# A minibinder interface on a DUF3304 domain-containing protein

The binder covered a patch of strands and neighbouring loops on a DUF3304 domain-containing protein from Gammaproteobacteria, where nonpolar side chains lay among accessible backbone groups. All structures and binding changes described here were predicted by computation, not observed.

Target sequence: MTPSLSPTTDAVADMNQRRLFGGMALGMLGALMLSACQARQEMLSAPVAGYNHTSAAINWFSVNGAGGGNVGPHQGGGSQVCCGVVPRYWTPGLRAIVEWEKDSDPYSSKIWPEQSYSDAWTKRMEAKKRQYTRHKVTVEIPRYNEPGSLNVHFLPCNEVRVSATGITPGYAGYPYNFPMNMPEPKVCPD

Starting minibinder, 84 residues: MFKSKKEAKEFAVKIFRENGIDVKEKDVKVLLDPPLNASNYYGPFQVTFDGKTYILQLVRKKGKLSYRVQEVIDGFLKEIFSKD

The two are predicted to dock like this:
């Protein structure tokens, strides 16, 4: 009967096909993984929202240069400013630069004796503005499954936290749980 | 601010070329289209060129158009150039 299907001929062709397929498959998988890594730079626009957990006023802020606006003491979540940017996909080390101007005594002008917007009042307001402080920090953005708004939380002692999740602050799975009226130490830690 | 998406992209190209990065319109993506009643606003912009990703933000200060351009590097937006 047929000795022609001997292992030598079919085995050689089969071994060559397996080595060629194995080499091509490994090369294709490697190229696909490299291409997927390079394609993950998709950026999305994101509304910016501020949450001020302190007794100071935030005259203005920015997150990565995107402006957030004014946030009064113990206020937040009522308005959003368009728009900053966030990656569609979170990666380890994702972070933001937050910059803001702080008014540590936001209610002092309510007790001034001068008539509002008079020359004397305006001069006093100019002196007050010289007491504002400017701050800039870099903070990490915690992991998110779905991106949403850029939420900036202002905390006592010039601390800041940022989220970019699609989860609304106060809902299950949001990365933070700061009270709106946080206790403020008289002396901030170094 | 702009009459069309094309005009907005042309402005973005001008900004990058003025700063030594020779991008084309095809390299510019408008990340946010204006609302129906605000046809003259486009931005922020993503610009992809020579394997790099940039974000252009437009800012109006004291009636003057300002901008900030940042590069996306390892989860960080690093400022490259700006105009106040």
């Amino acid at each position: 009967m047929t000795p022609s299907l001997s292992p030598t001929t079919d085995a050689v062709a089969d071994m060559n096909q397996r080595r060629l397929f194995g080499g091509m498959a490994l090369g294709m998988l490697g190229a696909l993984m490299l291409s997927a890594c390079q394609a993950r730079q998709e950026m999305l626009s994101a509304p910016v929202a501020g949450y001020n957990h302190t007794s100071a006023a935030i005259n203005w802020f920015s997150v990565n240069g995107a402006g957030g606006g004014n946030v009064g003491p113990h206020q937040g979540g009522g308005s959003q400013v368009c728009c900053g940017v966030v990656p569609r996909y979170w990666t380890p080390g994702l972070r933001a630069i937050v910059e803001w101007e702080k008014d540590s005594d936001p209610y002092s002008s309510k007790i001034w004796p001068e008539q509002s917007y008079s020359d004397a009042w305006t001069k006093r307001m100019e002196a007050k503005k010289r007491q504002y402080t400017r701050h800039k920090v870099t903070v990490e953005i915690p992991r998110y499954n779905e991106p949403g708004s850029l939420n900036v939380h202002f905390l006592p002692c010039n601390e800041v936290r940022v989220s970019a999740t699609g989860i609304t602050p106060g809902y299950a799975g949001y990365p933070y749980n700061f009270p709106m009226n946080m206790p403020e130490p008289k002396v901030c830690p170094d | 601010m702009f009459k069309s998406k094309k005009e907005a992209k042309e402005f973005a190209v001008k900004i990058f070329r003025e700063n030594g990065i020779d991008v084309k319109e095809k390299d510019v993506k408008v990340l946010l289209d204006p609302p129906l009643n605000a046809s003259n606003y486009y931005g922020p912009f993503q610009v992809t060129f020579d394997g790099k990703t940039y974000i252009l933000q437009l800012v109006r200060k004291k009636g003057k158009l300002s901008y900030r351009v940042q590069e996306v590097i390892d989860g960080f937006l690093k400022e490259i150039f700006s105009k106040d």

Each round applied one or more swaps to the best binder so far, termed the baseline.

## Round 1: L32T, Q46I and D74N

Binder L32 rested against target C82, Q46 packed against target M43 and hydrogen-bonded to its backbone, and D74 grazed target G93 and R95. With L32T, Q46I and D74N in place, the binder was predicted to underperform the baseline greatly. It could not be placed reliably on the target. Isoleucine cannot supply glutamine's side-chain hydrogen bond, which may have contributed.

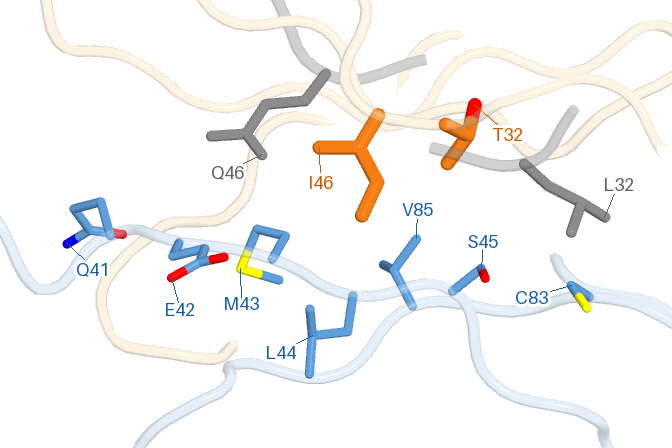
Q46I and L32T overlaid on the earlier pose near target M43, S45 and C83, with old side chains gray, new ones orange and target residues blue. In every panel, a dashed line is a polar contact in that particular model; the text follows the consensus of the predictions, so the two can differ.

## Round 2: L77K

Binder L77, on the fifth strand, lay against target N64. By the model's reckoning, the L77K variant was a much weaker binder than the baseline. No dependable complex emerged, suggesting that a charge was poorly tolerated at this packing position.

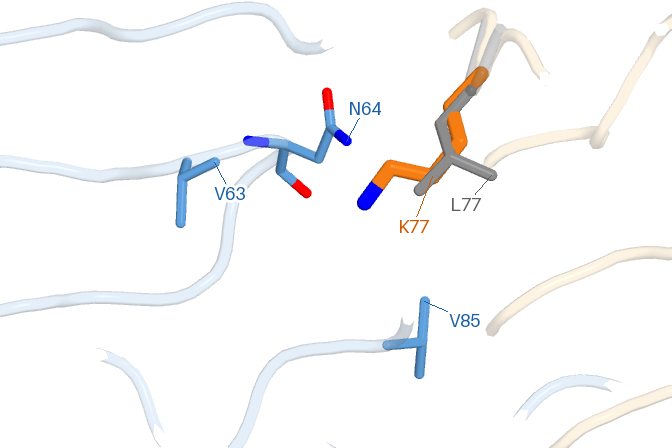
L77K overlaid on the earlier pose beside target V63, N64 and V85.

## Round 3: K29I, L32F and I55S

Binder K29 brushed target E42, L32 met target C82, and I55, on the third strand, contacted target M43 and V85. Relative to the baseline, K29I with L32F and I55S was expected to bind far worse. Its placement was uncertain. Serine may have removed useful nonpolar surface, although the swaps were not separated.

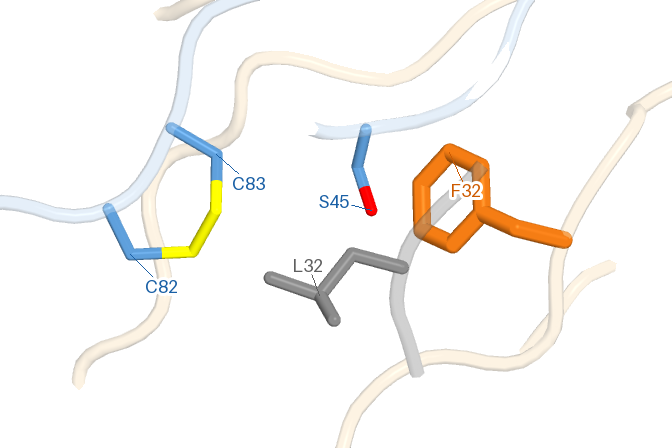
L32F superimposed on the earlier pose near target S45, C82 and C83.

## Round 4: I55P and Q70L

I55P altered the same contact with target M43 and V85, while Q70L replaced a fourth-strand glutamine bonded to the backbone of target N64. The predicted outcome for binding was a steep decline, with no trustworthy bound structure. Proline tends to disrupt strands and leucine's side chain cannot hydrogen-bond, so either could have been responsible.

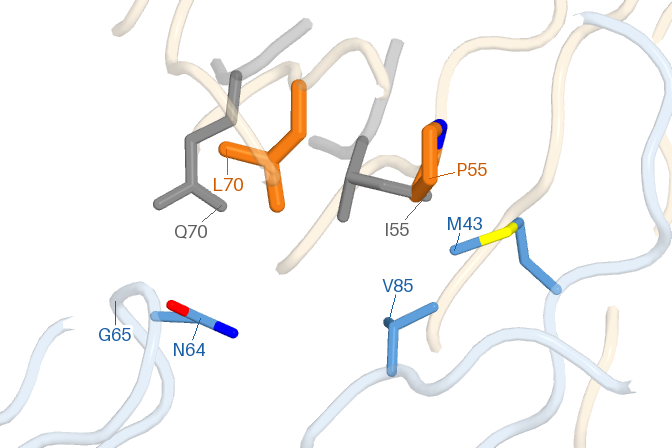
I55P and Q70L with target M43, N64, G65 and V85.

## Round 5: T48D

Binder T48, on the second strand, had no consistent contact with the target. Relative to the baseline, T48D made the design a better predicted binder, and it was carried forward. The aspartate also lacked a steady partner, though the backbone of binder D74 gained a hydrogen bond to target R95. The local contacts did not explain the gain.

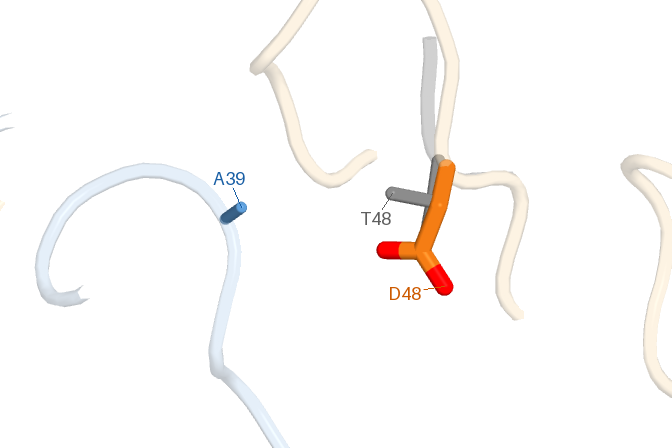
T48D beside target A39.

## Round 6: R68L, D74E and F76R

Binder R68 lay against target G65 and bonded to its backbone, D74 bonded to target R95, and F76 covered target R95 and I97. The variant carrying R68L, D74E and F76R was computed to bind far worse, and its contacts could not be assigned. Losing the G65 bond or placing arginine beside target R95 may have been costly, though D74E could also have contributed.

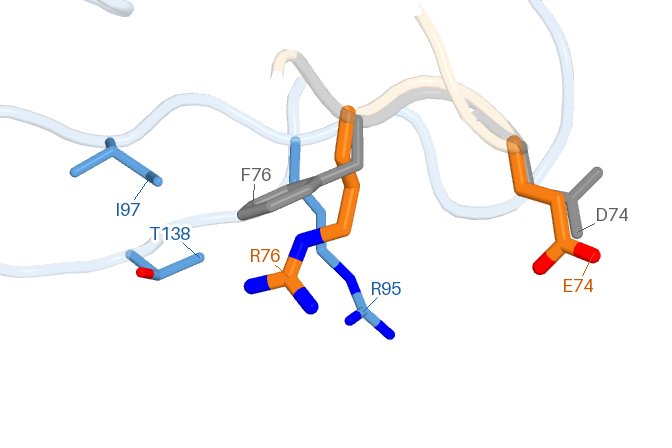
F76R and D74E with target R95, I97 and T138.

## Round 7: D74E

This swap alone lengthened the binder loop residue whose backbone bonded to target R95. With D74E in place, the modelled binder fell far short of the baseline. E74 lost that bond and only skimmed target G93. Since charge was conserved, the loop's shape may have depended on the shorter side chain, and this swap could have sufficed for the previous decline.

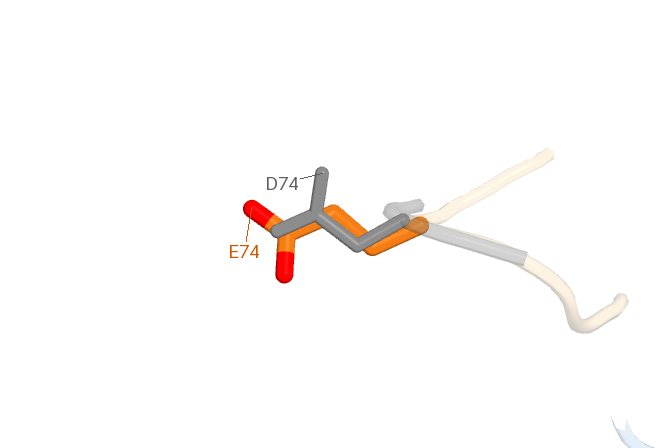
A close-up of D74E on the binder.

## Round 8: Q46M, D74N and F76S

In the baseline, binder Q46 bonded to the backbones of target Q41 and M43, while D74 and F76 engaged target R95. By the model's reckoning, the Q46M, D74N and F76S variant was a far weaker binder. It had no well-defined position on the target. Methionine's inability to replace the glutamine bonds and the loss of the aromatic ring were both plausible causes.

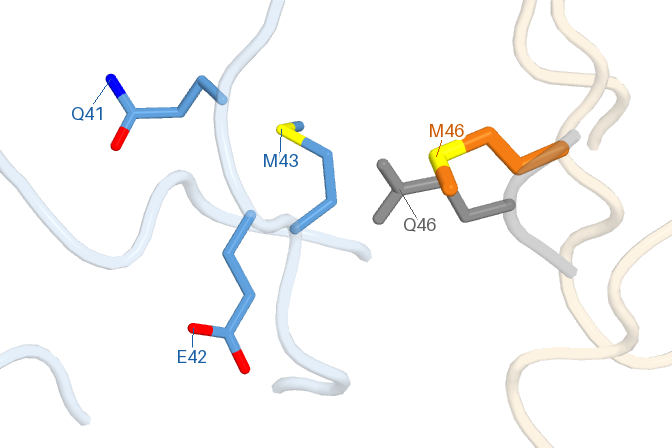
Q46M with target Q41, E42 and M43.

## Round 9: L32N and P44I

Within the binder's loops, L32 now only grazed target S45, C82 and C83, and P44 sat against target S45 and V85. Relative to the baseline, L32N with P44I was predicted to bind worse. N32 kept the faint contacts, while I44 met target C83 and V85. Binder Y42 gained packing against target C82, and Q57 a bond to the target's C83 backbone. These gains perhaps failed to offset the loss of proline's rigidity and its S45 contact.

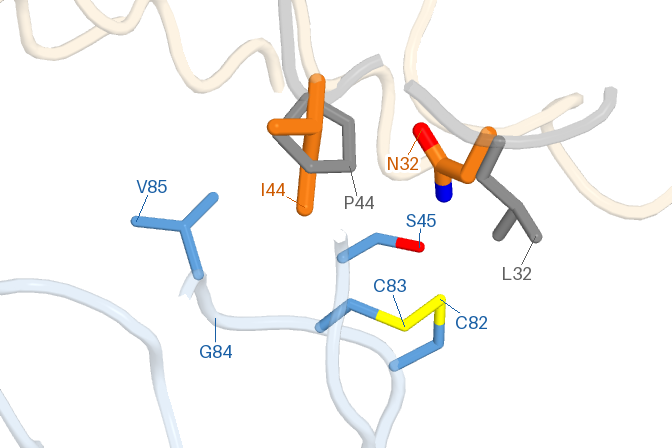
P44I and L32N near target S45, C82, C83 and V85.

## Round 10: Q57R and F76E

Q57R replaced a third-strand residue in slight contact with target A66 and C83, and F76E replaced the ring lying against target R95 and I97. The computed outcome for binding was an improvement, and both swaps joined T48D in the baseline. R57 bonded to the backbone of target N64 and packed against A66, E76 formed a salt bridge with target R95, and binder P44 gained contact with target C83. Arginine's reach and glutamate's complementary charge may both have helped.

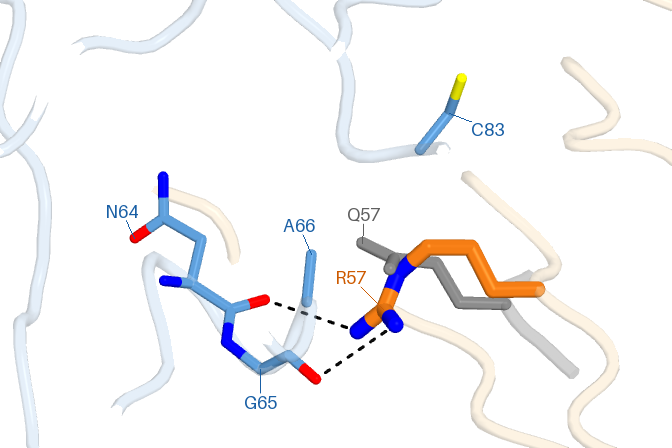
Q57R with target N64, G65, A66 and C83.

## Round 11: R57I and Q70R

Binder R57 and Q70 both hydrogen-bonded to the backbone of target N64. Relative to the baseline, R57I and Q70R made the design a much poorer predicted binder. No reliable arrangement was found. Isoleucine could not keep the arginine's bond, and the longer R70 may have fitted poorly against this target loop.

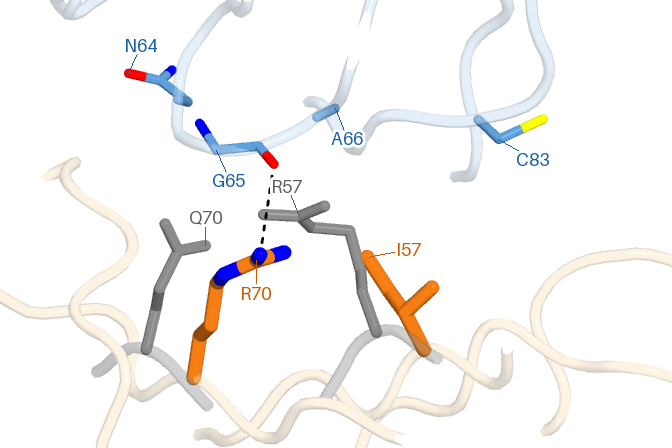
R57I and Q70R with target N64, G65, A66 and C83.

## Round 12: Y42T, I55V and L77F

Binder Y42 lightly touched target C82, I55 contacted target M43 and V85, and L77 met target N64. The Y42T, I55V and L77F variant was predicted to bind better, and became the baseline. T42 remained peripheral and V55 kept only the V85 contact, but F77 spanned target M43, N64 and V85. Binder L31 also reached V85. The smaller valine may have made room for the ring, although no swap was tested alone.

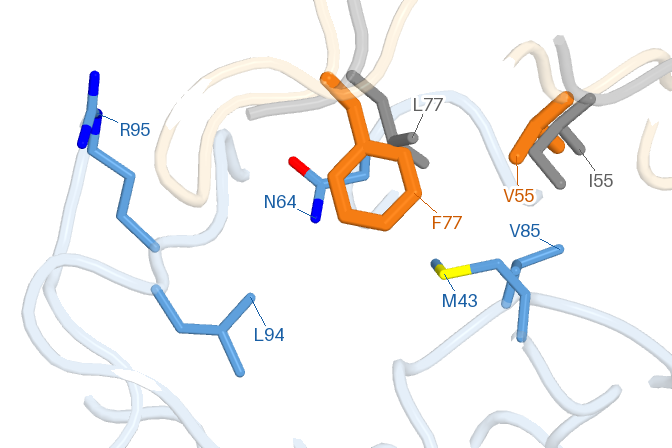
L77F and I55V among target M43, N64, V85, L94 and R95.

## Round 13: Q46K, V55I and F77M

Binder Q46 held the target backbone at Q41 and M43, while V55 and F77 converged on target V85. With Q46K, V55I and F77M in place, the binder was expected to trail the baseline by a wide margin. Its interface was unresolved. Isoleucine had served at position 55 earlier, so the loss of the amide or the ring seemed the likelier cause.

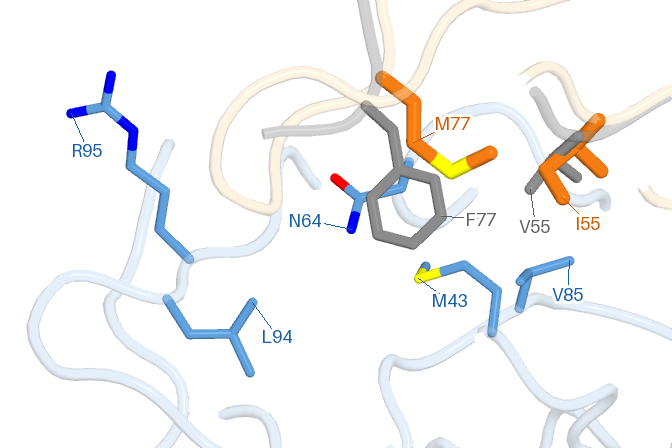
F77M and V55I near target M43, N64 and V85.

## Round 14: L31F, Q46N and R57M

Binder L31 nestled against target M43 and V85, Q46 bonded to the target backbone at Q41 and M43, and R57 now did so at G65. By the model's reckoning, the L31F, Q46N and R57M variant was much weaker than the baseline. No convincing complex formed. Phenylalanine may have crowded the site, asparagine may have been too short, and methionine lacked arginine's hydrogen-bond donors.

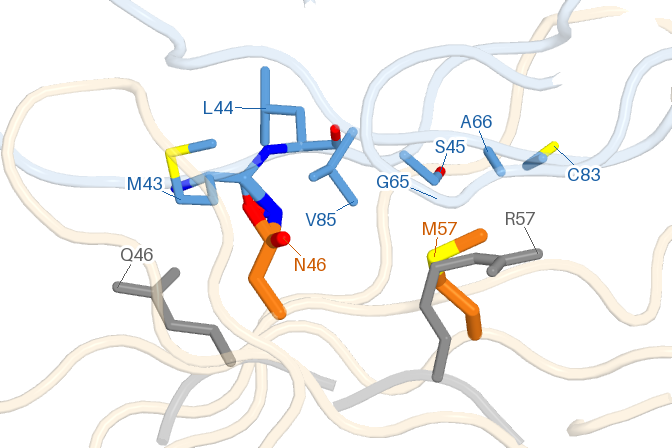
R57M and Q46N near target M43, S45, G65 and A66.

## Round 15: R57M and F77R

Binder R57 lay along target G65 and A66, and F77 covered target M43, N64 and V85. Relative to the baseline, R57M with F77R was predicted to bind far worse, in no dependable orientation. As with L77K, a positive charge at position 77 probably suited the surroundings poorly, though R57M also removed a hydrogen-bond donor.

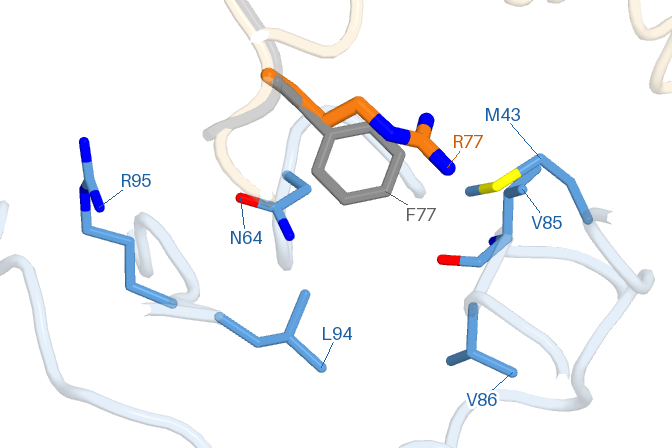
F77R overlaid on the earlier pose near target M43, N64, V85 and R95.

## What the target wants from a binder

The best design came from round 12 and carried Y42T, T48D, I55V, Q57R, F76E and L77F. It was predicted to bind far better than the starting design, with a confidently modelled interface.

Final sequence: MFKSKKEAKEFAVKIFRENGIDVKEKDVKVLLDPPLNASNYTGPFQVDFDGKTYVLRLVRKKGKLSYRVQEVIDGEFKEIFSKD

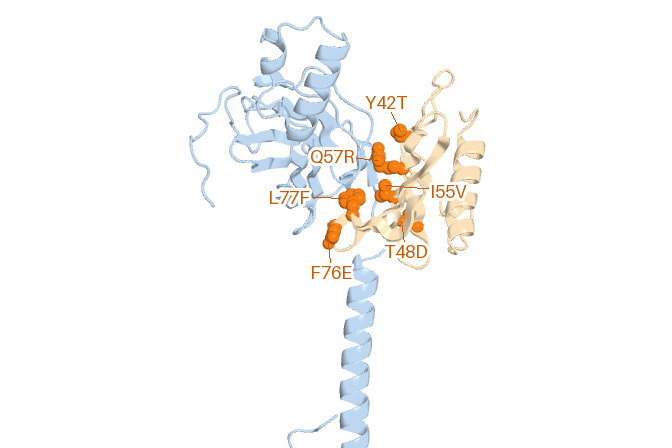
The whole final complex, with the target pale blue, the binder pale orange and side chains that differ from the start as orange spheres.

The predictions favored a nonpolar centre over target M43 and V85, supplied by binder L31, P44, V55, V72 and F77. Around it, they favored long polar side chains able to reach the target's backbone: binder Q46 at target Q41 and M43, R57 at target G65, and Q70 at target N64.

Complementary charges completed the modelled interface, pairing binder E76 with target R95, K29 with target E42, and D48 with target R40, a salt bridge not evident when T48D was introduced. The backbone of binder D74 and G75 also held target R95.

The clearest liabilities, each tested alone, were lysine at binder position 77 and glutamate at 74. Variants that replaced Q46, Q70, R57 or P44, or put serine or proline at 55, were also disfavored, though always alongside other swaps. Overall, the predictions favored an uncharged, closely fitted centre bordered by backbone hydrogen bonds, with acidic side chains facing the target's arginines.